# Antibody contacts with a Pararhodobacter protein phosphatase

The target is a protein phosphatase from Pararhodobacter: MTFSISSLALRGGTLALCPLPVTPVERAAVAAFAPDLVVSMTRLDEMTALEAGDLPDWLRGQGIGWRHFPVADYDVPPDDADWTGLAQAVFAVLDRAGTVIVHCRGGLGRSGMLALRLMIDSGEEPDAALTRLRAARPGAVETDAQVAWARRGLSPA

The starting antibody Fv, with heavy (HC) and light (LC) chains each numbered sequentially, is: VH: QVQLVQSGAEVKKPGASVKVSCKASGYNINQKWIEWVRQAPRQGLEWMGEILSRKDIIRLNQKFKDRVTMTRDTSTSTVYMELSSLRSEDTAVYYCARFTYPFPIDYWGQGTLVTVSS VL: DIVMTQTPLSLSVTPGQPASISCRSSQSFLEYYGNMFLYWYLHKPGQPPQLLIYEASNRASGVPDRFSGSGSGTDFTLKISRVEAEDVGVYYCMQYPGFSYTFGGGTKVEIK

Backbone model:
Amino acid sequence: MTFSISSLALRGGTLALCPLPVTPVERAAVAAFAPDLVVSMTRLDEMTALEAGDLPDWLRGQGIGWRHFPVADYDVPPDDADWTGLAQAVFAVLDRAGTVIVHCRGGLGRSGMLALRLMIDSGEEPDAALTRLRAARPGAVETDAQVAWARRGLSPA
Amino acid sequence: QVQLVQSGAEVKKPGASVKVSCKASGYNINQKWIEWVRQAPRQGLEWMGEILSRKDIIRLNQKFKDRVTMTRDTSTSTVYMELSSLRSEDTAVYYCARFTYPFPIDYWGQGTLVTVSS
Amino acid sequence: DIVMTQTPLSLSVTPGQPASISCRSSQSFLEYYGNMFLYWYLHKPGQPPQLLIYEASNRASGVPDRFSGSGSGTDFTLKISRVEAEDVGVYYCMQYPGFSYTFGGGTKVEIK
């Protein structure tokens, strides 16, 4: 089995990455990890095609919060995605020593991109952040466009 | 169904200590923040502190930091709040409550009346 | 430290009439957290507190739609469009963005 949850410290909490949890064994691993929030980056039709369309309802039954931030596979968020709202939700959990899982299909490309952006928005130097992320989850962030999107977090407010 | 059940009412003399328990059913209490809040007669709600047992983190309101101890028993899904050097103004109902993001708390214990009198 | 100021301290309302409760925070966290840390509770006699509104404007499960929350930054309002007898109690706003919870002083709502 290749389902694994990788984690790193961020803002006093735990930021974690995993693939889309589909099977009862994979979902048991998520429940045992005890996240406060799961962010799904898979599109709803993608999740349905992978027999995981019930994931939000299952998370609710476990007392786990859910946010949807859909991105097409190998792509970046569209310009009108509510990044500010998502980041506020994630930081609210991390700043209280909470645990956030971000997943996509494989737990590398899309979720790696989001994790990198969260690290950079928290003030981490971008090259150091990518190195640390890839030490925790080898292969995280799959495309140059995904790296470029995450690096937008360099801009001063 | 999530439920928090607290220990029963207590009567104490000034200078004593009280230890209030909070037991969870329907989930493992160690996985979520437990808040402690009290209300003195004719007063508002006052936050005392919180515990996240999984990470062994305790945060206390500075007003209470020298008098409050929080502990846990992982085997019984129970947390404890102990208030020492009791004074008459510590007479209050003491509540535990669970915090769950993004739908924070809606599960409060039934409350524990602690009466401090000579 | 954050100070949460509620007004009025009490309301005496004729059944079926609206009520409005104001909460002012001494500090805004809008830039970092939006309104994610502003909550409203109802504490009825003989019961534990009950969550009504989370994140400034969202009704908790089972809360009637006559309750609404609004506001942003430092100024927040809870409205009851038509007060019913079951709405009697003390209403508290609460904020915790500094990793400690701060309750407002409370607003007692009574029926005339």

All structures here are computed, so every effect on binding is a prediction, not a measurement.

## The CDR3 loops

The first mutant combines F to S at HC position 103 with F to Y at LC position 99, and it ranks far higher than the start, becoming the parent. HC F103 has no stable partner, while the serine grazes target G63 and G65. LC F99 lies against target D95 and R96, contacts the tyrosine gives up. Meanwhile, HC K32 leaves target G63 for a hydrogen bond to the P35 backbone and a salt bridge with D36. This charge pairing may help, but neither mutation can be credited alone.

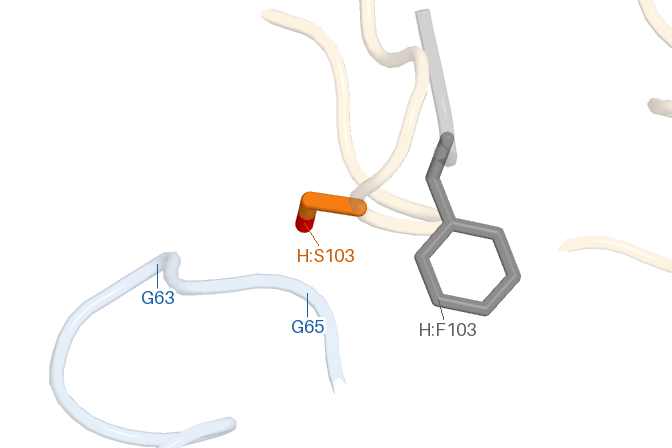
F to S at HC position 103 is shown near target G63 and G65, with the old side chain gray, the new one orange and target residues blue. Each close-up shows one of several predicted models, with close polar atoms joined by dashes; the description keeps to bonds found in a majority of the models.

## The CDR1 loops and CDR-H2

Pairing K to H at HC position 32 with Y to L at LC position 33 brings a large predicted loss. In the parent, HC K32 pairs with target D36, while LC Y33 covers target F91 and A92 and hydrogen-bonds to D95. Histidine is mostly neutral and leucine has no hydroxyl, so both polar links are at risk, although the mutant cannot be placed reliably enough to confirm this.

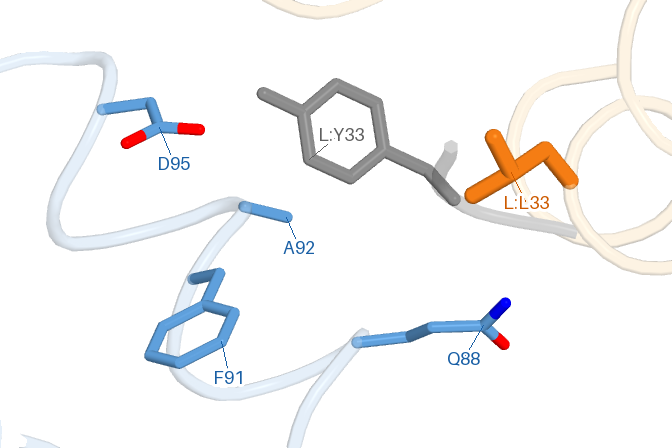
Y to L at LC position 33 is overlaid on the parent's pose beside target F91, A92 and D95.

With E to L at LC position 31, the mutant ranks far lower. This CDR-L1 glutamate only brushes target Q88, and the leucine version has no dependable binding geometry. So faint a contact does not explain the result.

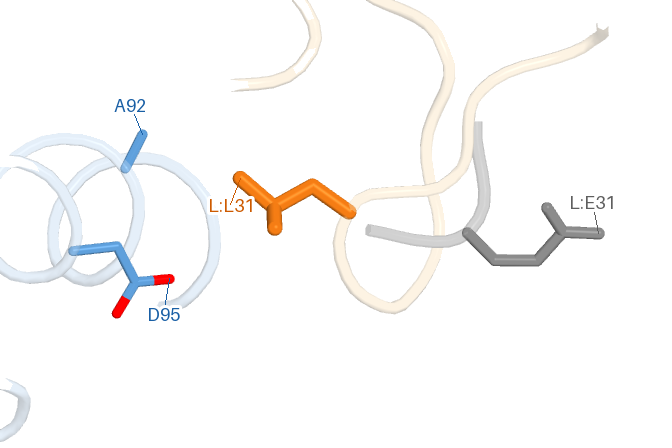
E to L at LC position 31 is overlaid on the parent's pose near target A92 and D95.

For R to N at HC position 54 together with Y to L at LC position 33, the predicted effect is strongly negative. The parent's HC R54, in CDR-H2, hydrogen-bonds to the backbone of target A97, which a shorter asparagine might not reach. The mutant's placement is again uncertain. Two poor results now involve LC L33, casting suspicion on it without isolating its effect.

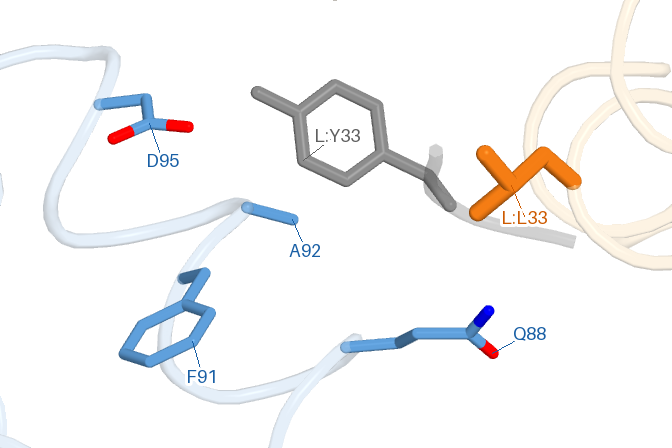
Y to L at LC position 33 is superimposed on the parent's pose with target Q88, F91, A92 and D95.

## Along the target helix

The mutant with P to E at HC position 102 ranks far lower. The CDR-H3 proline nestles against target D36, L37, G65 and V93, whereas glutamate merely skims R60, I64 and G65. The salt bridge from HC K32 to target D36 also disappears. A carboxylate probably suits neither the nonpolar surface of target L37 and V93 nor the nearby negative charge.

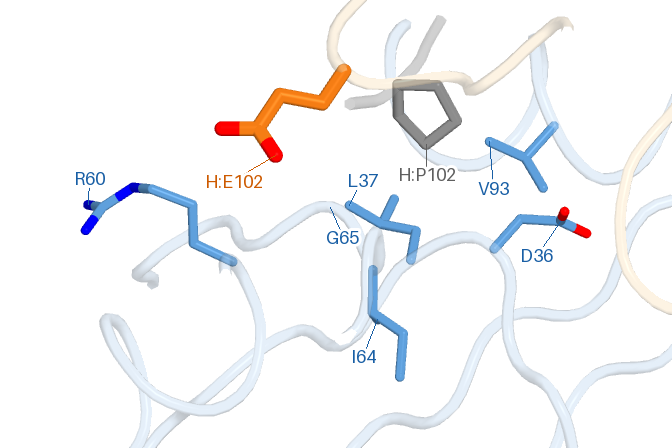
P to E at HC position 102 appears among target D36, L37, G65 and V93.

Changing M to L at LC position 36 gives a predicted gain and is carried forward. Both CDR-L1 side chains rest on target Q88 and A89, and elsewhere HC K32 loses its bond to the target P35 backbone. The less flexible leucine may be cheaper to hold against the helix, but the contacts themselves do not account for the gain.

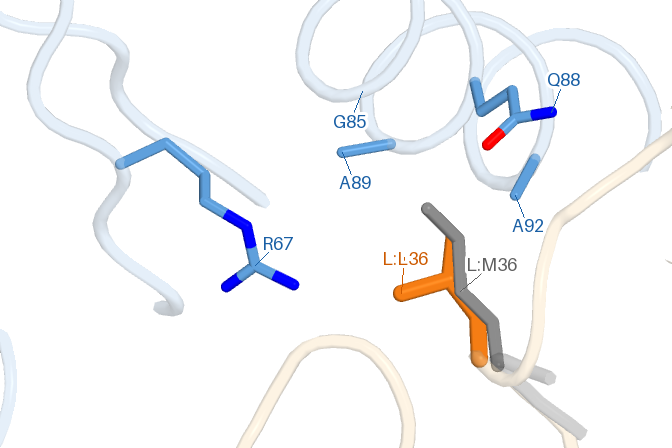
M to L at LC position 36 is shown beside target Q88 and A89.

A large predicted loss follows Y to L at HC position 101. The CDR-H3 tyrosine lies along target A89, A92 and V93 and hydrogen-bonds to the A89 backbone. Leucine makes only glancing contact with target D36, V93 and R96. In this parent, the smaller residue apparently cannot replace the tyrosine's hold on the helix.

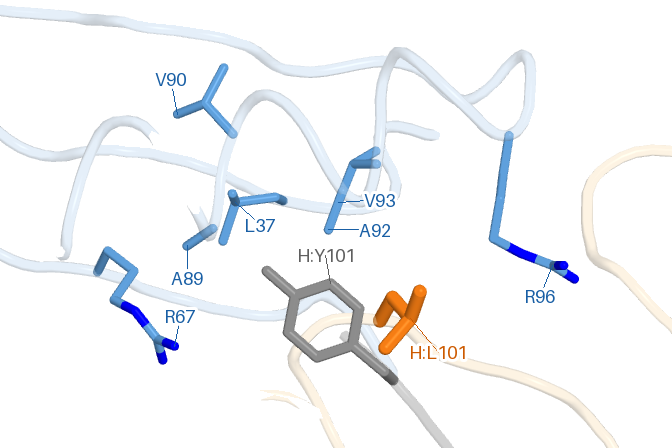
Y to L at HC position 101 is drawn with target A89, A92, V93 and R96.

Mutating W to Y at HC position 33 has a strongly negative predicted effect. The CDR-H1 tryptophan presses against target R96 and hydrogen-bonds to its backbone; with tyrosine, no trustworthy arrangement emerges. Both residues are aromatic donors, so the indole's particular size and donor position may be what matters.

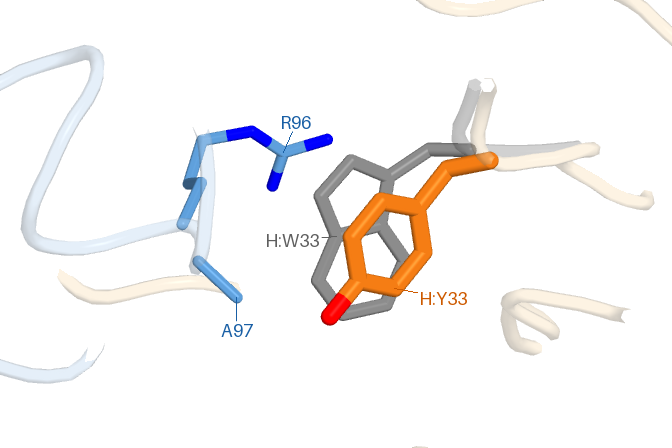
W to Y at HC position 33 is overlaid on the parent's pose next to target R96 and A97.

The combination of R to M at HC position 54 and L to V at LC position 36 ranks far lower. Methionine loses the arginine's bond to the target A97 backbone, and the shorter valine loses the leucine's contact with target Q88 and A89. The antibody also shifts, and HC Y101 no longer bonds to target A89. Either mutation, or both, could be responsible.

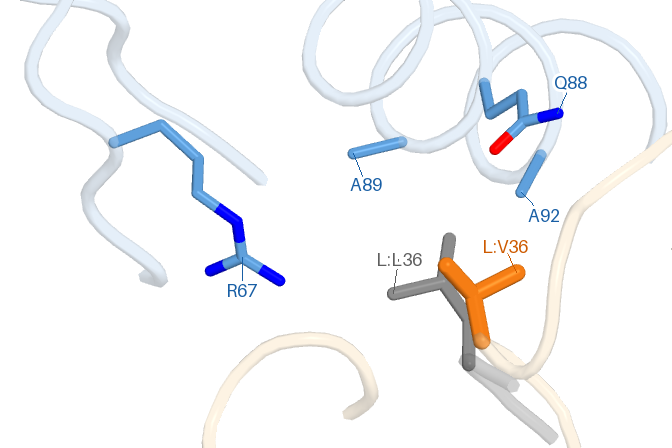
L to V at LC position 36 appears near target Q88, A89 and A92.

From F to R at LC position 37 comes a large predicted loss. The CDR-L1 phenylalanine sits against target A92 and R96, while arginine ends up close to target R67. Trading aromatic packing for repulsion between positive charges is the likely cost.

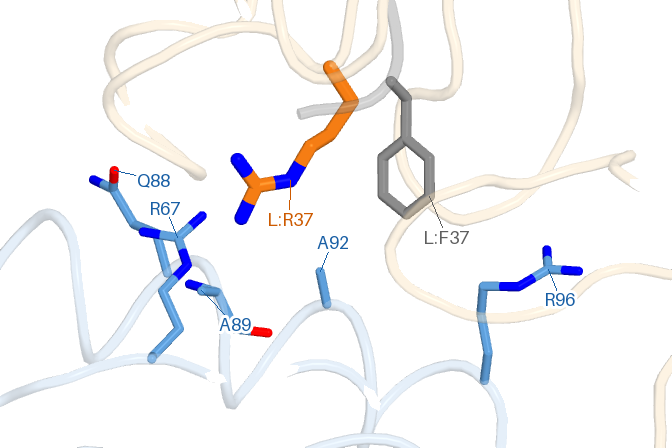
F to R at LC position 37 is shown with target R67, A92 and R96.

## CDR-H3 and the surface around target V93

For P to L at HC position 102, the predicted effect is positive, and this mutant becomes the parent. Proline contacts target D36, L37 and V93; leucine keeps V93 and reaches A89, which HC Y101 releases. In CDR-H1, HC Q31 and K32 gain hydrogen bonds to the backbones of target A32 and A34, respectively. Leucine plausibly preserves the nonpolar match while letting the loops settle differently.

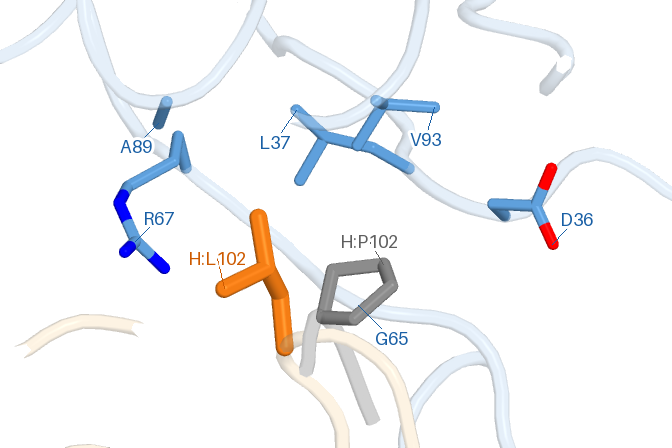
P to L at HC position 102 is drawn among target D36, L37, A89 and V93.

The mutant carrying L to N at HC position 102 ranks lower. Asparagine hydrogen-bonds to target R67 but abandons A89 and V93, and LC Y101 loses its bond to target R96. Taken with the glutamate result, this suggests that nonpolar packing is worth more here than a polar contact.

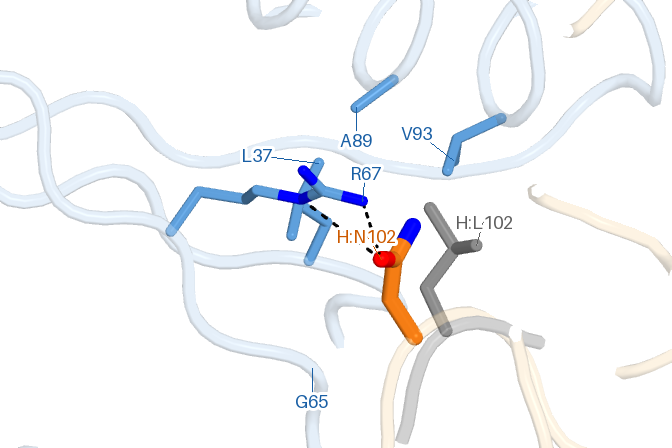
L to N at HC position 102 appears beside target R67, A89 and V93.

Together, Y to L at HC position 101 and I to T at HC position 105 yield a predicted gain, and both are kept. Leucine gives up the tyrosine's hydrogen bond, now to the target A92 backbone, but fits against D36, V93 and R96. Threonine only grazes target G63, where isoleucine covers G61 and G63. HC L102 adds contact with target A92, and HC K55 engages target G12 and A97.

The same leucine at HC position 101 ranks far lower in the earlier parent, which has proline next door. The reversal may reflect HC L102, HC T105 or both, and it shows how much a mutation can depend on its surroundings.

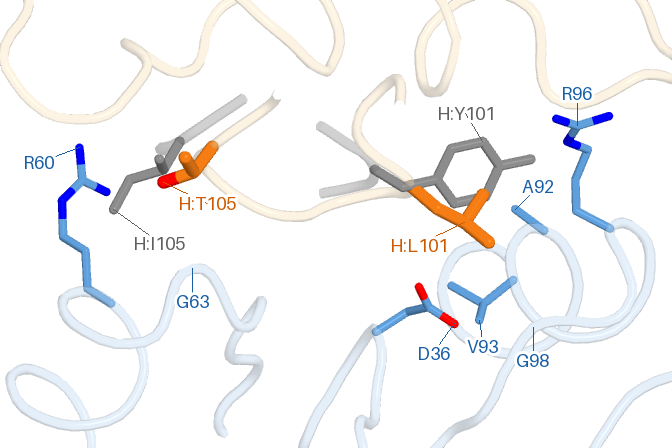
Y to L at HC position 101 and I to T at HC position 105 are shown with target D36, G63, V93 and R96.

## Beside target D36 and A97

Combining K to Y at HC position 32 with Y to M at LC position 33 has a negative predicted effect. The new HC tyrosine spreads over target A34, P35 and D36 and bonds to the P35 backbone, but lacks the lysine's salt bridge. The LC methionine retains target A92 while losing F91 and the bond to D95. The added packing seems insufficient to offset these losses, though the two mutations cannot be separated.

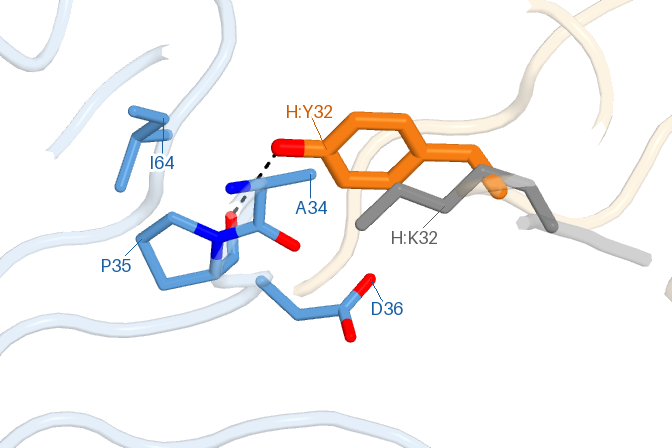
K to Y at HC position 32 is drawn against target A34, P35 and D36.

With L to D at HC position 52 and L to V at HC position 101, the mutant ranks far lower. Position 52, in CDR-H2, scarcely reaches target A97 with either residue. Valine only brushes target D36, V93 and R96, where leucine sits closely, and HC K32 and R54 lose their bonds to the target backbone. Valine may be too short, but the new charge could also contribute.

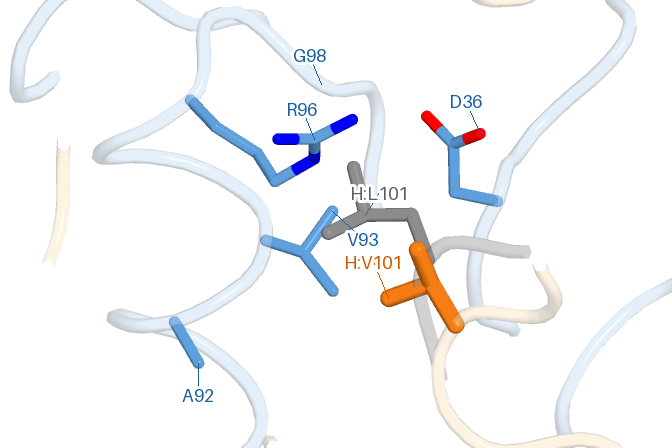
L to V at HC position 101 appears near target D36, V93 and R96.

## The whole interface

The best design carries Y to L at HC position 101, P to L at 102, F to S at 103 and I to T at 105, plus M to L at LC position 36 and F to Y at LC position 99. It ranks far higher than the start, and its interface is modelled with confidence.

Its sequence is: VH: QVQLVQSGAEVKKPGASVKVSCKASGYNINQKWIEWVRQAPRQGLEWMGEILSRKDIIRLNQKFKDRVTMTRDTSTSTVYMELSSLRSEDTAVYYCARFTLLSPTDYWGQGTLVTVSS VL: DIVMTQTPLSLSVTPGQPASISCRSSQSFLEYYGNLFLYWYLHKPGQPPQLLIYEASNRASGVPDRFSGSGSGTDFTLKISRVEAEDVGVYYCMQYPGYSYTFGGGTKVEIK

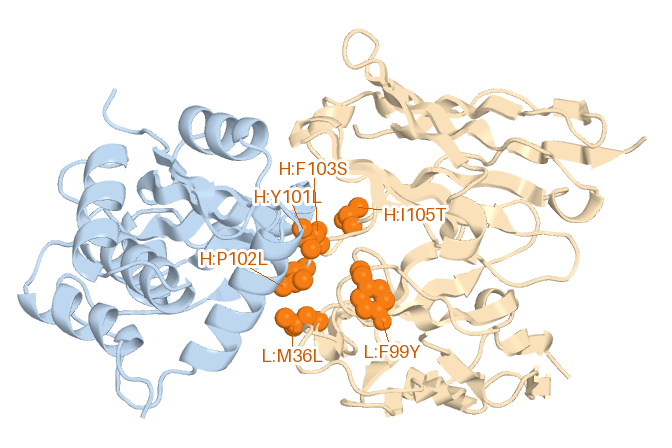
The final complex shows the target in pale blue, the antibody in pale orange and side chains that differ from the start as orange spheres.

The predictions favor a binder that surrounds target R96 with acids at HC positions 35 and 50, tryptophan at HC position 33, and aromatic rings at LC positions 37, 96 and 101. Around this core, they favor HC K32 to pair with target D36, HC R54 to reach the target A97 backbone, and LC Y33 to bond with target D95, although these three are changed only in double mutants.

The nonpolar face of the helix is best served by leucines at LC position 36 and HC position 102. Leucine at HC position 101 is favored only in the company of HC L102 and T105, in a loop that also carries the small HC S103. The predictions disfavor polar residues at HC position 102, a positive charge near target R67 and leucine in place of LC E31. More tentatively, they also argue against shortening the leucines at LC position 36 and HC position 101 to valine.